# Reading the interface of a minibinder for V-type ATP synthase subunit E

The surface covered by this binder, on V-type ATP synthase subunit E from Murdochiella, was mostly helical, with leucines, valines and methionines lying among charged side chains. The binder, a 64-residue miniprotein, laid three helices against it. Every structure and effect described here came from a computed prediction, not a measurement.

Target sequence: MAQVEQLIEQIRADAKRQENEIVDATKKQVQQEKEKALQQAHREAEDILAHAEREKPIIVDRIQAEDEREERNTRLCAKQELMEKVFALAEEKLLHLDAARRQDALNAYLAKHPLPEDAVLELPKESDLRTPVGMKVEKSDAFTCGFRVRRAGMRENYDYLEILQYMRHDLEQEVIRAMAEGEE

Starting binder: MSLAEFFAALSSSDESSPPGQRSRDIVFGIAEAVYAFLLSFLGGEDSPERARRFRRRLRRIFSR

In silico complex, binder last:
Amino acid sequence: MAQVEQLIEQIRADAKRQENEIVDATKKQVQQEKEKALQQAHREAEDILAHAEREKPIIVDRIQAEDEREERNTRLCAKQELMEKVFALAEEKLLHLDAARRQDALNAYLAKHPLPEDAVLELPKESDLRTPVGMKVEKSDAFTCGFRVRRAGMRENYDYLEILQYMRHDLEQEVIRAMAEGEE
Amino acid sequence: MSLAEFFAALSSSDESSPPGQRSRDIVFGIAEAVYAFLLSFLGGEDSPERARRFRRRLRRIFSR
């Protein structure tokens, strides 16, 4: 009776020990898989951050290059707007020259360029210019300011607006050069 | 005065402000120089002297 009861207790103790070993091994395996998953998640997070740090200077450089190009375009547009305003004002002044200045311009031209007998001075229809006695004069609707000279096989145009347009590029270059020198 | 400052002043809706007035004074000064250049051309002044006076007027405008 005592010998059988001891054998039964030994079988139960062995079964309990085996159960405890299986449970402990399972707990250890679960803990190791948890640690491995956390380490993997940390490595993935580090890889994401490392990738972002490598991409950051590339994106910054692209934005800076785009900003520099836009700034150059803005400066070019500013120069063009300045020139349009300057030449619009110069044209307005030429259209509204006072009578004394219009007369002085014609007189200075004729003093330097004596015209042959066959030359014709063309004036705008509403011109108030005084001309030398004996000079051939024709009124024209073709232009509004300045004067034109016609002679055999040749015509010279002193329409102030056309002269301004002809010279505009060269005058613009001088203005740009002077502006750059003033910024030193 | 930088181009950026000049453009900002020129585009300003406040024409009575000091930057706006200065911008307009510069524009008018350049326009006067261009106008004087054309009058000298019509009067037959020598090309080198005409160019020197034009450059001198421009320098005065931008040195203010």

Each mutant was made from the template, the best design up to that point. Below, residues numbered up to 64 are the binder's, and all higher numbers are the target's.

## 1. Leu10Phe/Ala51Arg/Phe62Leu

Leu10 in helix 1 rested on the target's Lys85. In helix 3, Ala51 had no lasting partner and Phe62 covered Ala178 and Met179. Predicted affinity after these swaps turned out far lower. No reliable bound arrangement emerged, so contacts could not explain the loss, and the starting design remained the template.

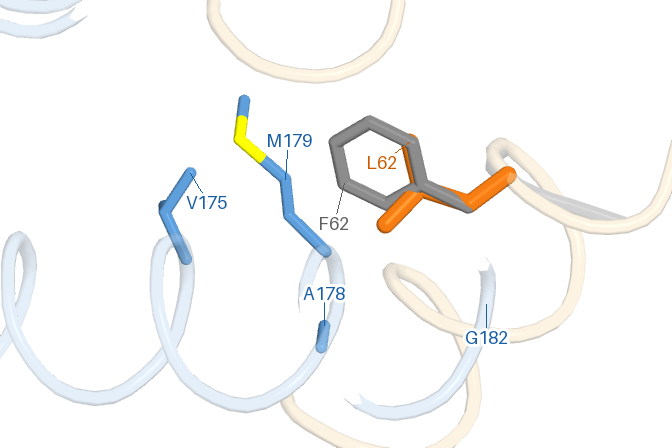
Phe62Leu is shown near Ala178 and Met179, with the old side chain gray, the new one orange and target residues blue. Dashes in these pictures mark polar contacts in a single prediction; the text counts only contacts that most of the models share.

## 2. Leu3Glu/Tyr35Phe

Leu3 in helix 1 touched Lys79 and Met179, its backbone hydrogen-bonding to Glu183. Tyr35 in helix 2 lay against Lys93, Leu94, Leu97 and Arg101. According to the prediction, the pair made the binder about as good at holding the target, and it was not kept. Glu3 formed a salt bridge with Lys79 but sat near the like-charged Glu183, effects that may have cancelled. Phe35 retained every partner except Lys93.

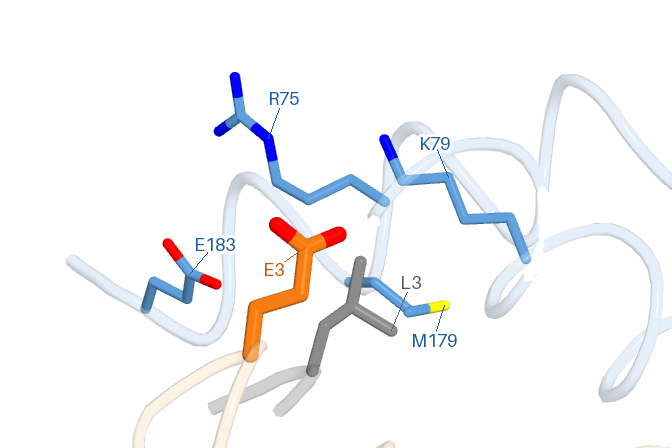
Leu3Glu is shown with the target's Lys79, Met179 and Glu183.

## 3. Met1His/Glu32Arg/Leu42Phe

Met1 grazed Glu183. In helix 2, Glu32 formed a salt bridge with Lys93, and Leu42 leaned on Tyr158 and Tyr160. The swaps left a far weaker predicted binder, with no dependable placement on the target. Arg32 would face the positive Lys93, a plausible source of repulsion, though it was not tested alone.

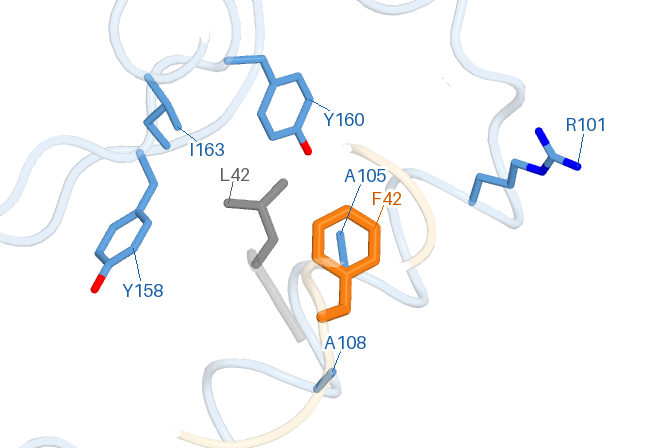
Leu42Phe is overlaid on the template's pose near the target's Tyr158 and Tyr160.

## 4. Glu32Tyr/Leu38Tyr/Arg55Tyr

Glu32 paired with Lys93, and Arg55 in helix 3 with Glu174. Leu38 in helix 2 nestled among Leu94, Ile163 and Leu164. With the tyrosines introduced, the computed verdict was severe impairment, and the complex was uncertain. Losing both salt bridges, or forcing a large polar ring into a hydrophobic patch, could account for this.

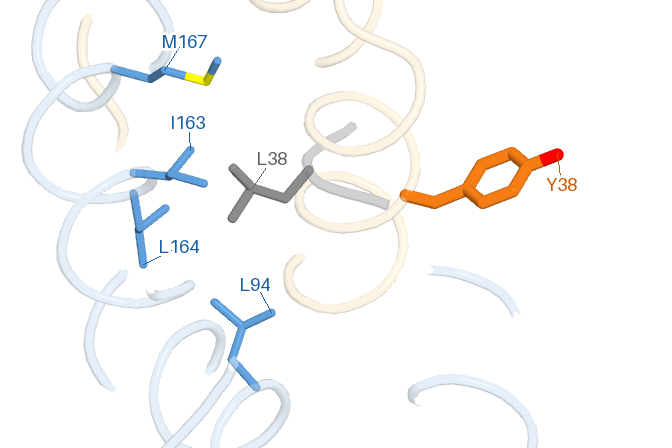
Leu38Tyr is overlaid on the template's pose among the target's Leu94, Ile163 and Leu164.

## 5. Leu10Tyr/Val27Trp/Ala31Asp

Leu10 met Lys85. In helix 2, Val27 touched Lys85, Val86 and Leu89, and Ala31 also touched Leu89. This mutant's modelled binding was far weaker than the template's, without a credible pose. Tryptophan may have been too bulky, and aspartate would press a charge against nonpolar surface.

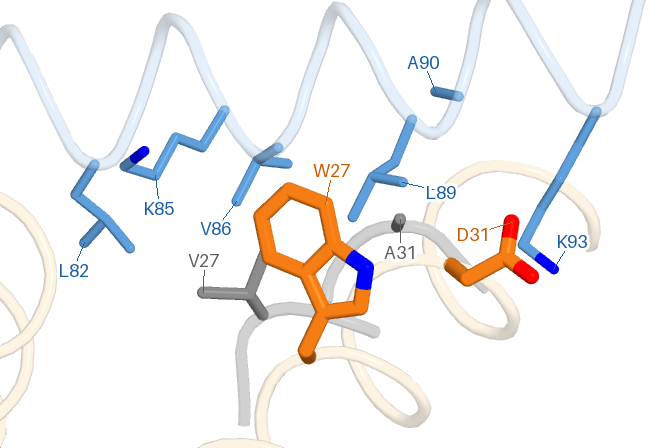
Val27Trp/Ala31Asp is overlaid on the template's pose near the target's Val86 and Leu89.

## 6. Phe7Leu/Phe28Glu

Phe7 in helix 1 contacted Ala78 and Glu81, while Phe28 in helix 2 lay on Leu89. Carrying these swaps, the binder was essentially unchanged in predicted binding, so the template stayed. Leu7 touched Ala78 and Lys79, and Glu28 formed a salt bridge with Lys93. That bridge perhaps offset the lost ring packing and a lost backbone hydrogen bond from Gly44 to Lys112.

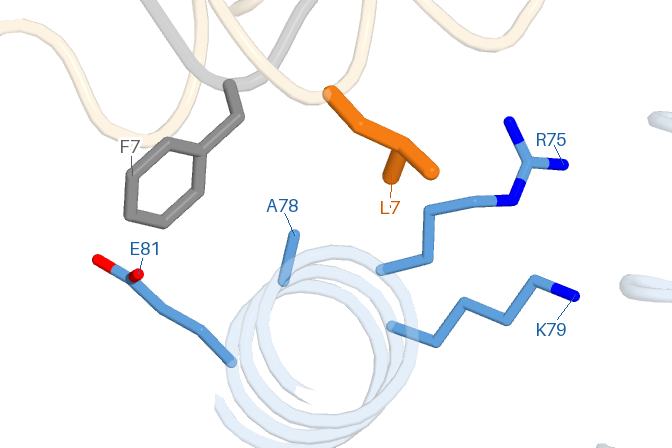
Phe7Leu is shown with the target's Ala78, Lys79 and Glu81.

## 7. Glu32Ser/Phe41Pro

Glu32 paired with Lys93, and Phe41 in helix 2 covered Ile163 and Met167. Computed affinity turned out much lower, and the binder found no settled position. Proline lacks the backbone hydrogen that helices bond through, so it may have distorted helix 2, while serine could not sustain the salt bridge.

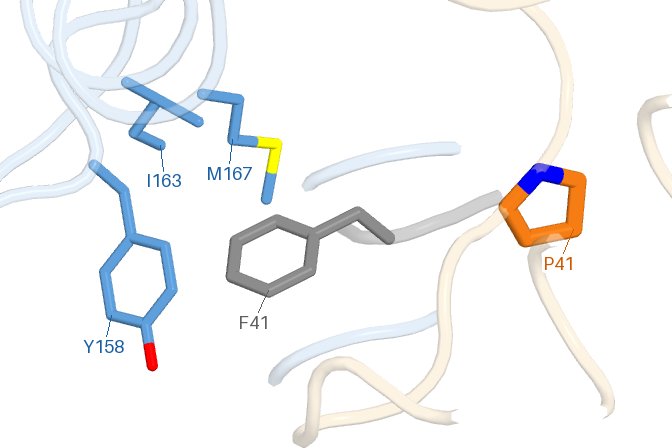
Phe41Pro is overlaid on the template's pose beside the target's Ile163 and Met167.

## 8. Asp46Pro/Arg59Leu

Asp46 sat in a loop without a stable target contact, and Arg59 in helix 3 only brushed Glu181. According to the prediction, the swaps made the binder worse at holding the target. Leu59 reached Ala178 and Pro46 stayed unengaged, but Arg55 stopped packing against Glu174. A stiffer loop might have shifted helix 3.

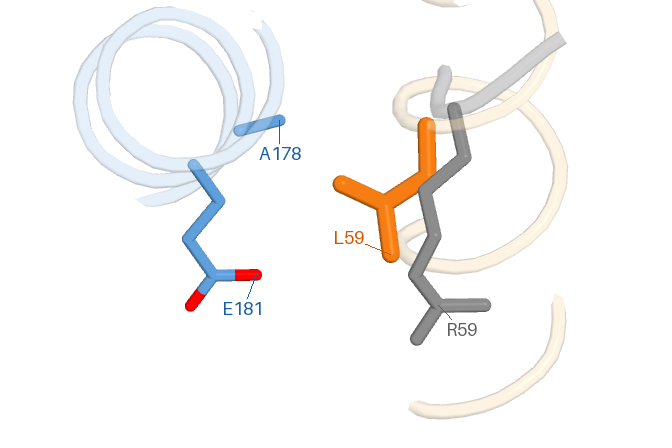
Arg59Leu is shown with the target's Ala178 and Glu181.

## 9. Phe37Tyr/Arg59Ala/Phe62Ile

Phe37 in helix 2 rested on Met167 and Leu171, Arg59 skimmed Glu181, and Phe62 covered Ala178 and Met179. The swaps left a roughly equal predicted binder and were not carried forward. Tyr37 and Ile62 kept their predecessors' partners, suggesting some latitude in shape, while Phe6 gained Met179 and Phe7 gained Leu82.

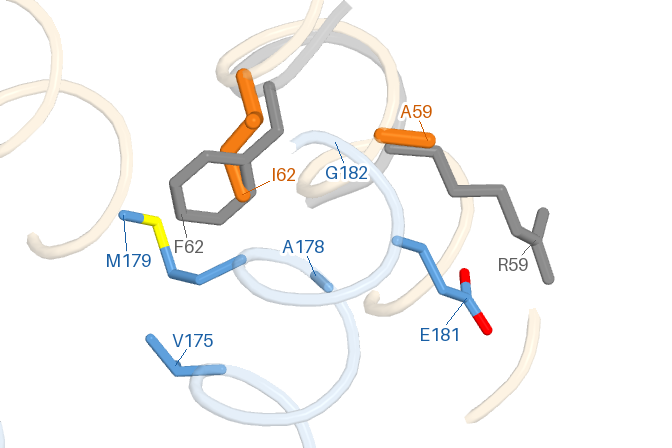
Arg59Ala/Phe62Ile is shown with the target's Ala178, Met179 and Glu181.

## 10. Met1Glu/Phe7Leu/Val27Ala

Met1 hardly reached Glu183, Phe7 met Ala78 and Glu81, and Val27 touched Lys85, Val86 and Leu89. The predicted verdict was a large impairment, with no trustworthy complex. Since Phe7Leu had been tolerated in mutant 6, suspicion fell on reduced packing by Ala27 or repulsion between Glu1 and Glu183.

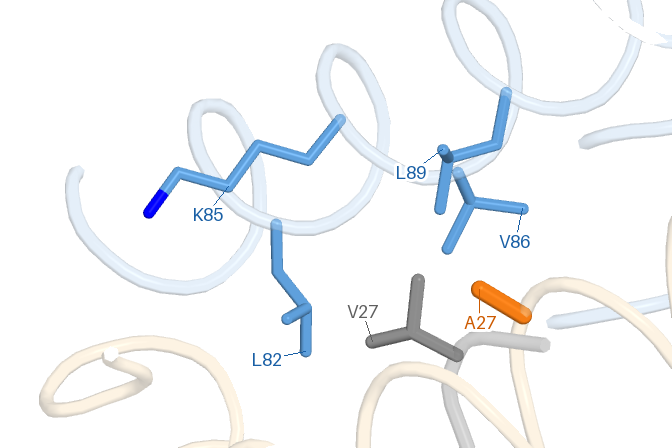
Val27Ala is shown with the target's Lys85, Val86 and Leu89.

## 11. Leu42Phe/Arg59Phe

Leu42 lay against Tyr158 and Tyr160, and Arg59 grazed Glu181. This mutant's computed binding was weaker than the template's. Phe42 kept Tyr160 but traded Tyr158 for Ile163, and Phe59 found no lasting partner. The ring at 42 may have fitted less well than leucine, although either swap could be responsible.

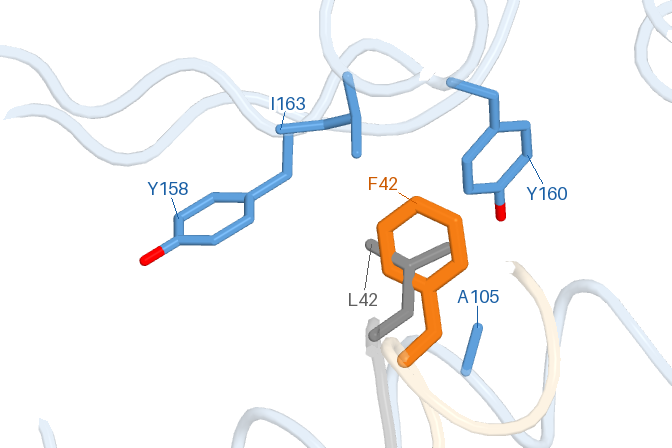
Leu42Phe is shown with the target's Tyr158, Tyr160 and Ile163.

## 12. Phe6Leu/Ala31His/Asp46Tyr

Phe6 in helix 1 touched Leu82, Ala31 touched Leu89, and Asp46 had no regular partner. Carrying these swaps, the binder was greatly impaired in predicted binding and could not be placed reliably. As in mutant 5, Ala31 had become larger and polar, hinting that this spot had little room.

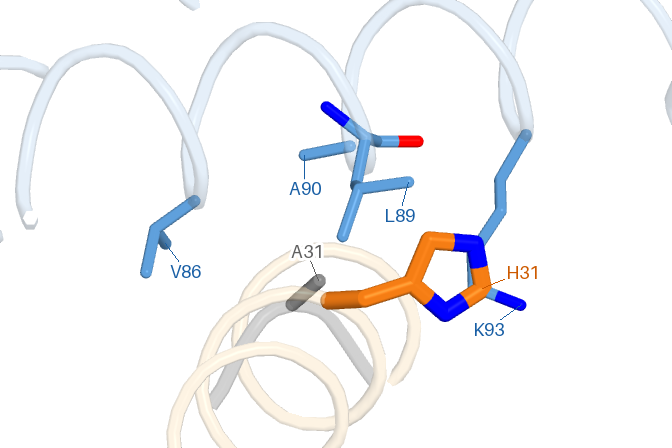
Ala31His is overlaid on the template's pose near the target's Val86, Leu89 and Ala90.

## 13. Leu10Ile/Leu42Arg/Gly44Asn

Leu10 met Lys85, Leu42 met Tyr158 and Tyr160, and the loop backbone at Gly44 hydrogen-bonded to Lys112. Expected affinity turned out far lower, leaving no clear pose to inspect. A charge replacing Leu42 may have spoiled its packing, or the loop may have needed glycine's flexibility.

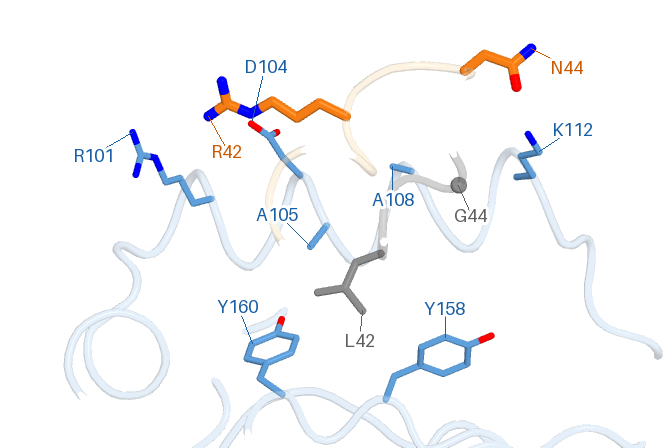
Leu42Arg/Gly44Asn is overlaid on the template's pose near the target's Lys112, Tyr158 and Tyr160.

## 14. Leu3Ala/Phe6His/Phe54Tyr

Leu3 packed against Lys79 and Met179, Phe6 against Leu82, and Phe54 in helix 3 against Leu171 and Glu174. According to the prediction, the swaps made the binder much worse at holding the target, and its position was unresolved. A poorly accommodated hydroxyl at 54, perhaps compounded by thinner packing from helix 1, was one possible cause.

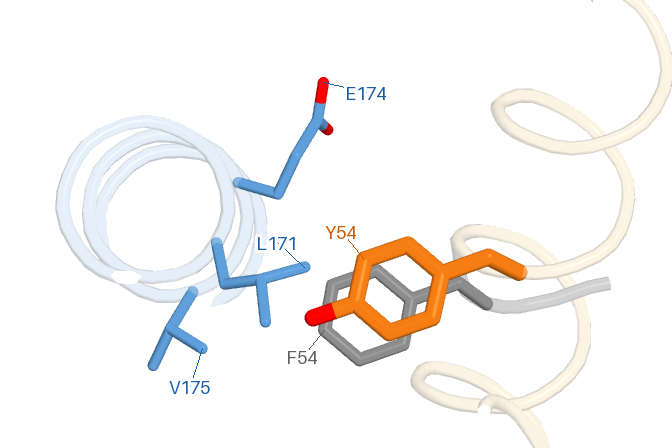
Phe54Tyr is overlaid on the template's pose beside the target's Leu171, Glu174 and Val175.

## 15. Phe6Asp/Phe28Met

Phe6 rested on Leu82 and Phe28 on Leu89. Swapping them left an about equally good predicted binder, and the template stood. Met28 kept Leu89, but Asp6 disengaged, Phe7 lost Ala78, and Leu3 lost its hydrogen bond to Glu183. Val27 picked up Leu82, which may have compensated.

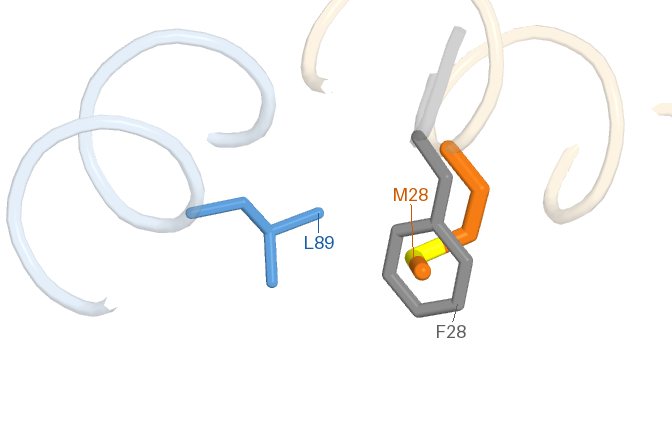
Phe28Met is shown with the target's Leu89.

## 16. Leu38Ile/Phe41Tyr

Leu38 sat among Leu94, Ile163 and Leu164, and Phe41, a helical turn along, covered Ile163 and Met167. With both swaps introduced, the computed verdict was improvement, and this mutant became the template.

Ile38 and Tyr41 kept the same partners. In helix 1, Phe7 gained Leu82 and Ser11 hydrogen-bonded to Glu81, while Leu3 lost its backbone bond to Glu183. These conservative changes of shape may have seated the whole binder better, but neither could be credited alone.

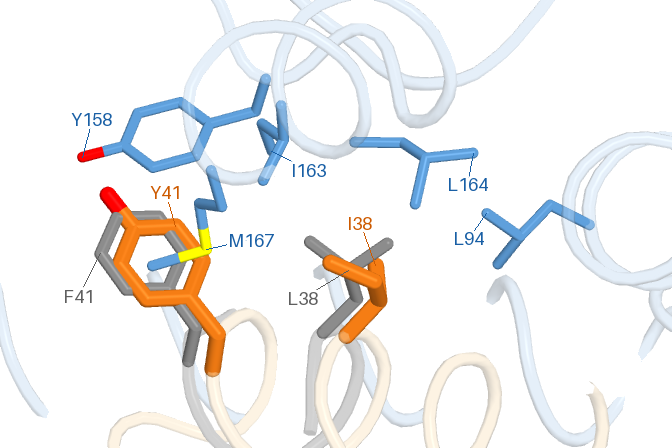
Leu38Ile/Phe41Tyr is shown with the target's Leu94, Ile163, Leu164 and Met167.

## 17. Ser11Arg/Tyr35Phe/Ala51Arg

In the new template, Ser11 hydrogen-bonded to Glu81, Tyr35 touched Lys93, Leu94 and Leu97, and Ala51 was unengaged. This mutant's modelled binding was on par with the template's, so it was set aside. Phe35 held the same partners, again suggesting a dispensable hydroxyl. Arg11 formed a salt bridge with Glu81, as did Arg51 with Asp170 and Glu174. Such pairs may do little more than repay the cost of displacing water from their charges.

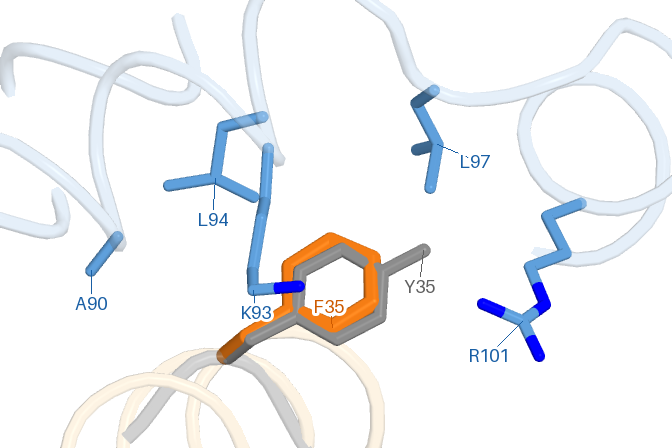
Tyr35Phe is shown with the target's Lys93, Leu94 and Leu97.

## 18. Leu10Phe/Ser11Arg/Gly43Leu

Leu10 now touched Leu82 and Lys85, Ser11 bonded to Glu81, and Gly43 at the end of helix 2 just reached Ala108. Carrying these swaps, the binder was greatly improved in predicted binding and became the template.

Phe10 spread across Glu81, Leu82 and Lys85, Arg11 formed a salt bridge with Glu81, and Leu43 settled against Asp104 and Ala105. Ile38 gained Met167, while Val27 lost Lys85 and Val86, and Leu42 lost Ala105. Because Arg11 had also appeared in the neutral mutant 17, added packing seemed the likelier cause. Yet Phe10 had been part of the heavy loss in mutant 1, a reminder that a swap cannot be judged apart from its companions.

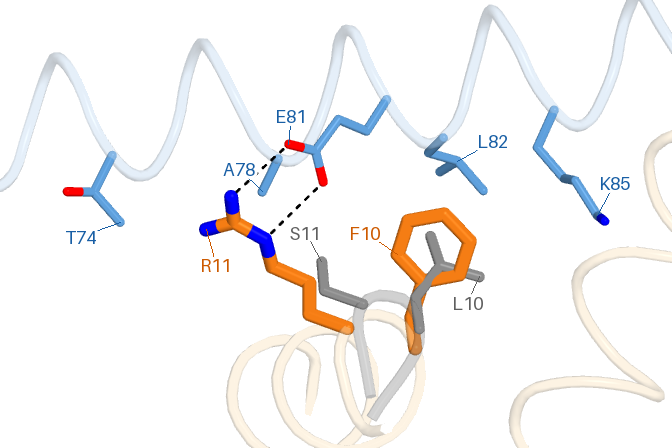
Leu10Phe/Ser11Arg is shown with the target's Glu81, Leu82 and Lys85.

## The resulting design

Mutant 18 was the best overall, carrying Leu10Phe/Ser11Arg/Leu38Ile/Phe41Tyr/Gly43Leu. It was predicted to bind far better than the starting design, with a confidently modelled interface.

Final binder: MSLAEFFAAFRSSDESSPPGQRSRDIVFGIAEAVYAFILSYLLGEDSPERARRFRRRLRRIFSR

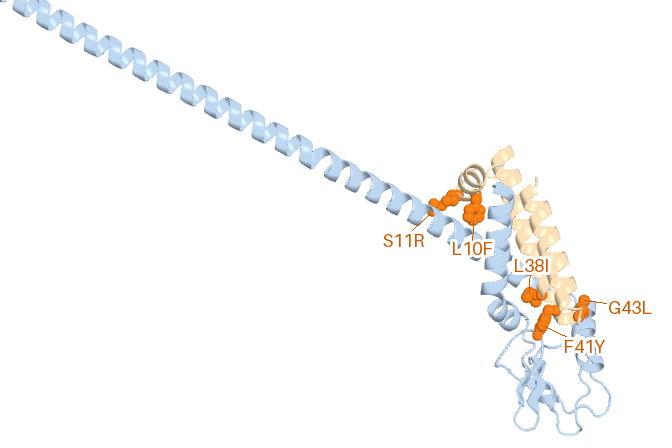
The final complex is shown with the target pale blue, the binder pale orange and the changed side chains as orange spheres.

## What this target wants from a binder

The predictions favored a hydrophobic face on helix 2 as the core of the interface. Ile30, a small Ala31 and Val34 met the target's Val86 to Ala90, and an aromatic ring at 35 covered Leu94 and Leu97. A ring at 37, with Ile38 and Tyr41, engaged the patch around Ile163 and Met167. Leucine suited both 42, against Tyr158 and Tyr160, and 43, against Asp104 and Ala105.

On the flanks, the favored design placed Phe10 over Leu82 and Lys85, and the nonpolar Phe54, Leu58 and Phe62 along Leu171 to Met179. It paired Arg11 with Glu81, Glu32 with Lys93 and Arg55 with Glu174, although extra salt bridges did not reliably help. Positions 3, 6, 7 and 28 accepted some substitutions.

The predictions argued against proline within helix 2, larger polar residues at 31, tyrosine at 38, and replacing Val27, Glu32 or Leu42 with the residues tried. Each warning remains an inference, because every mutant carried several swaps.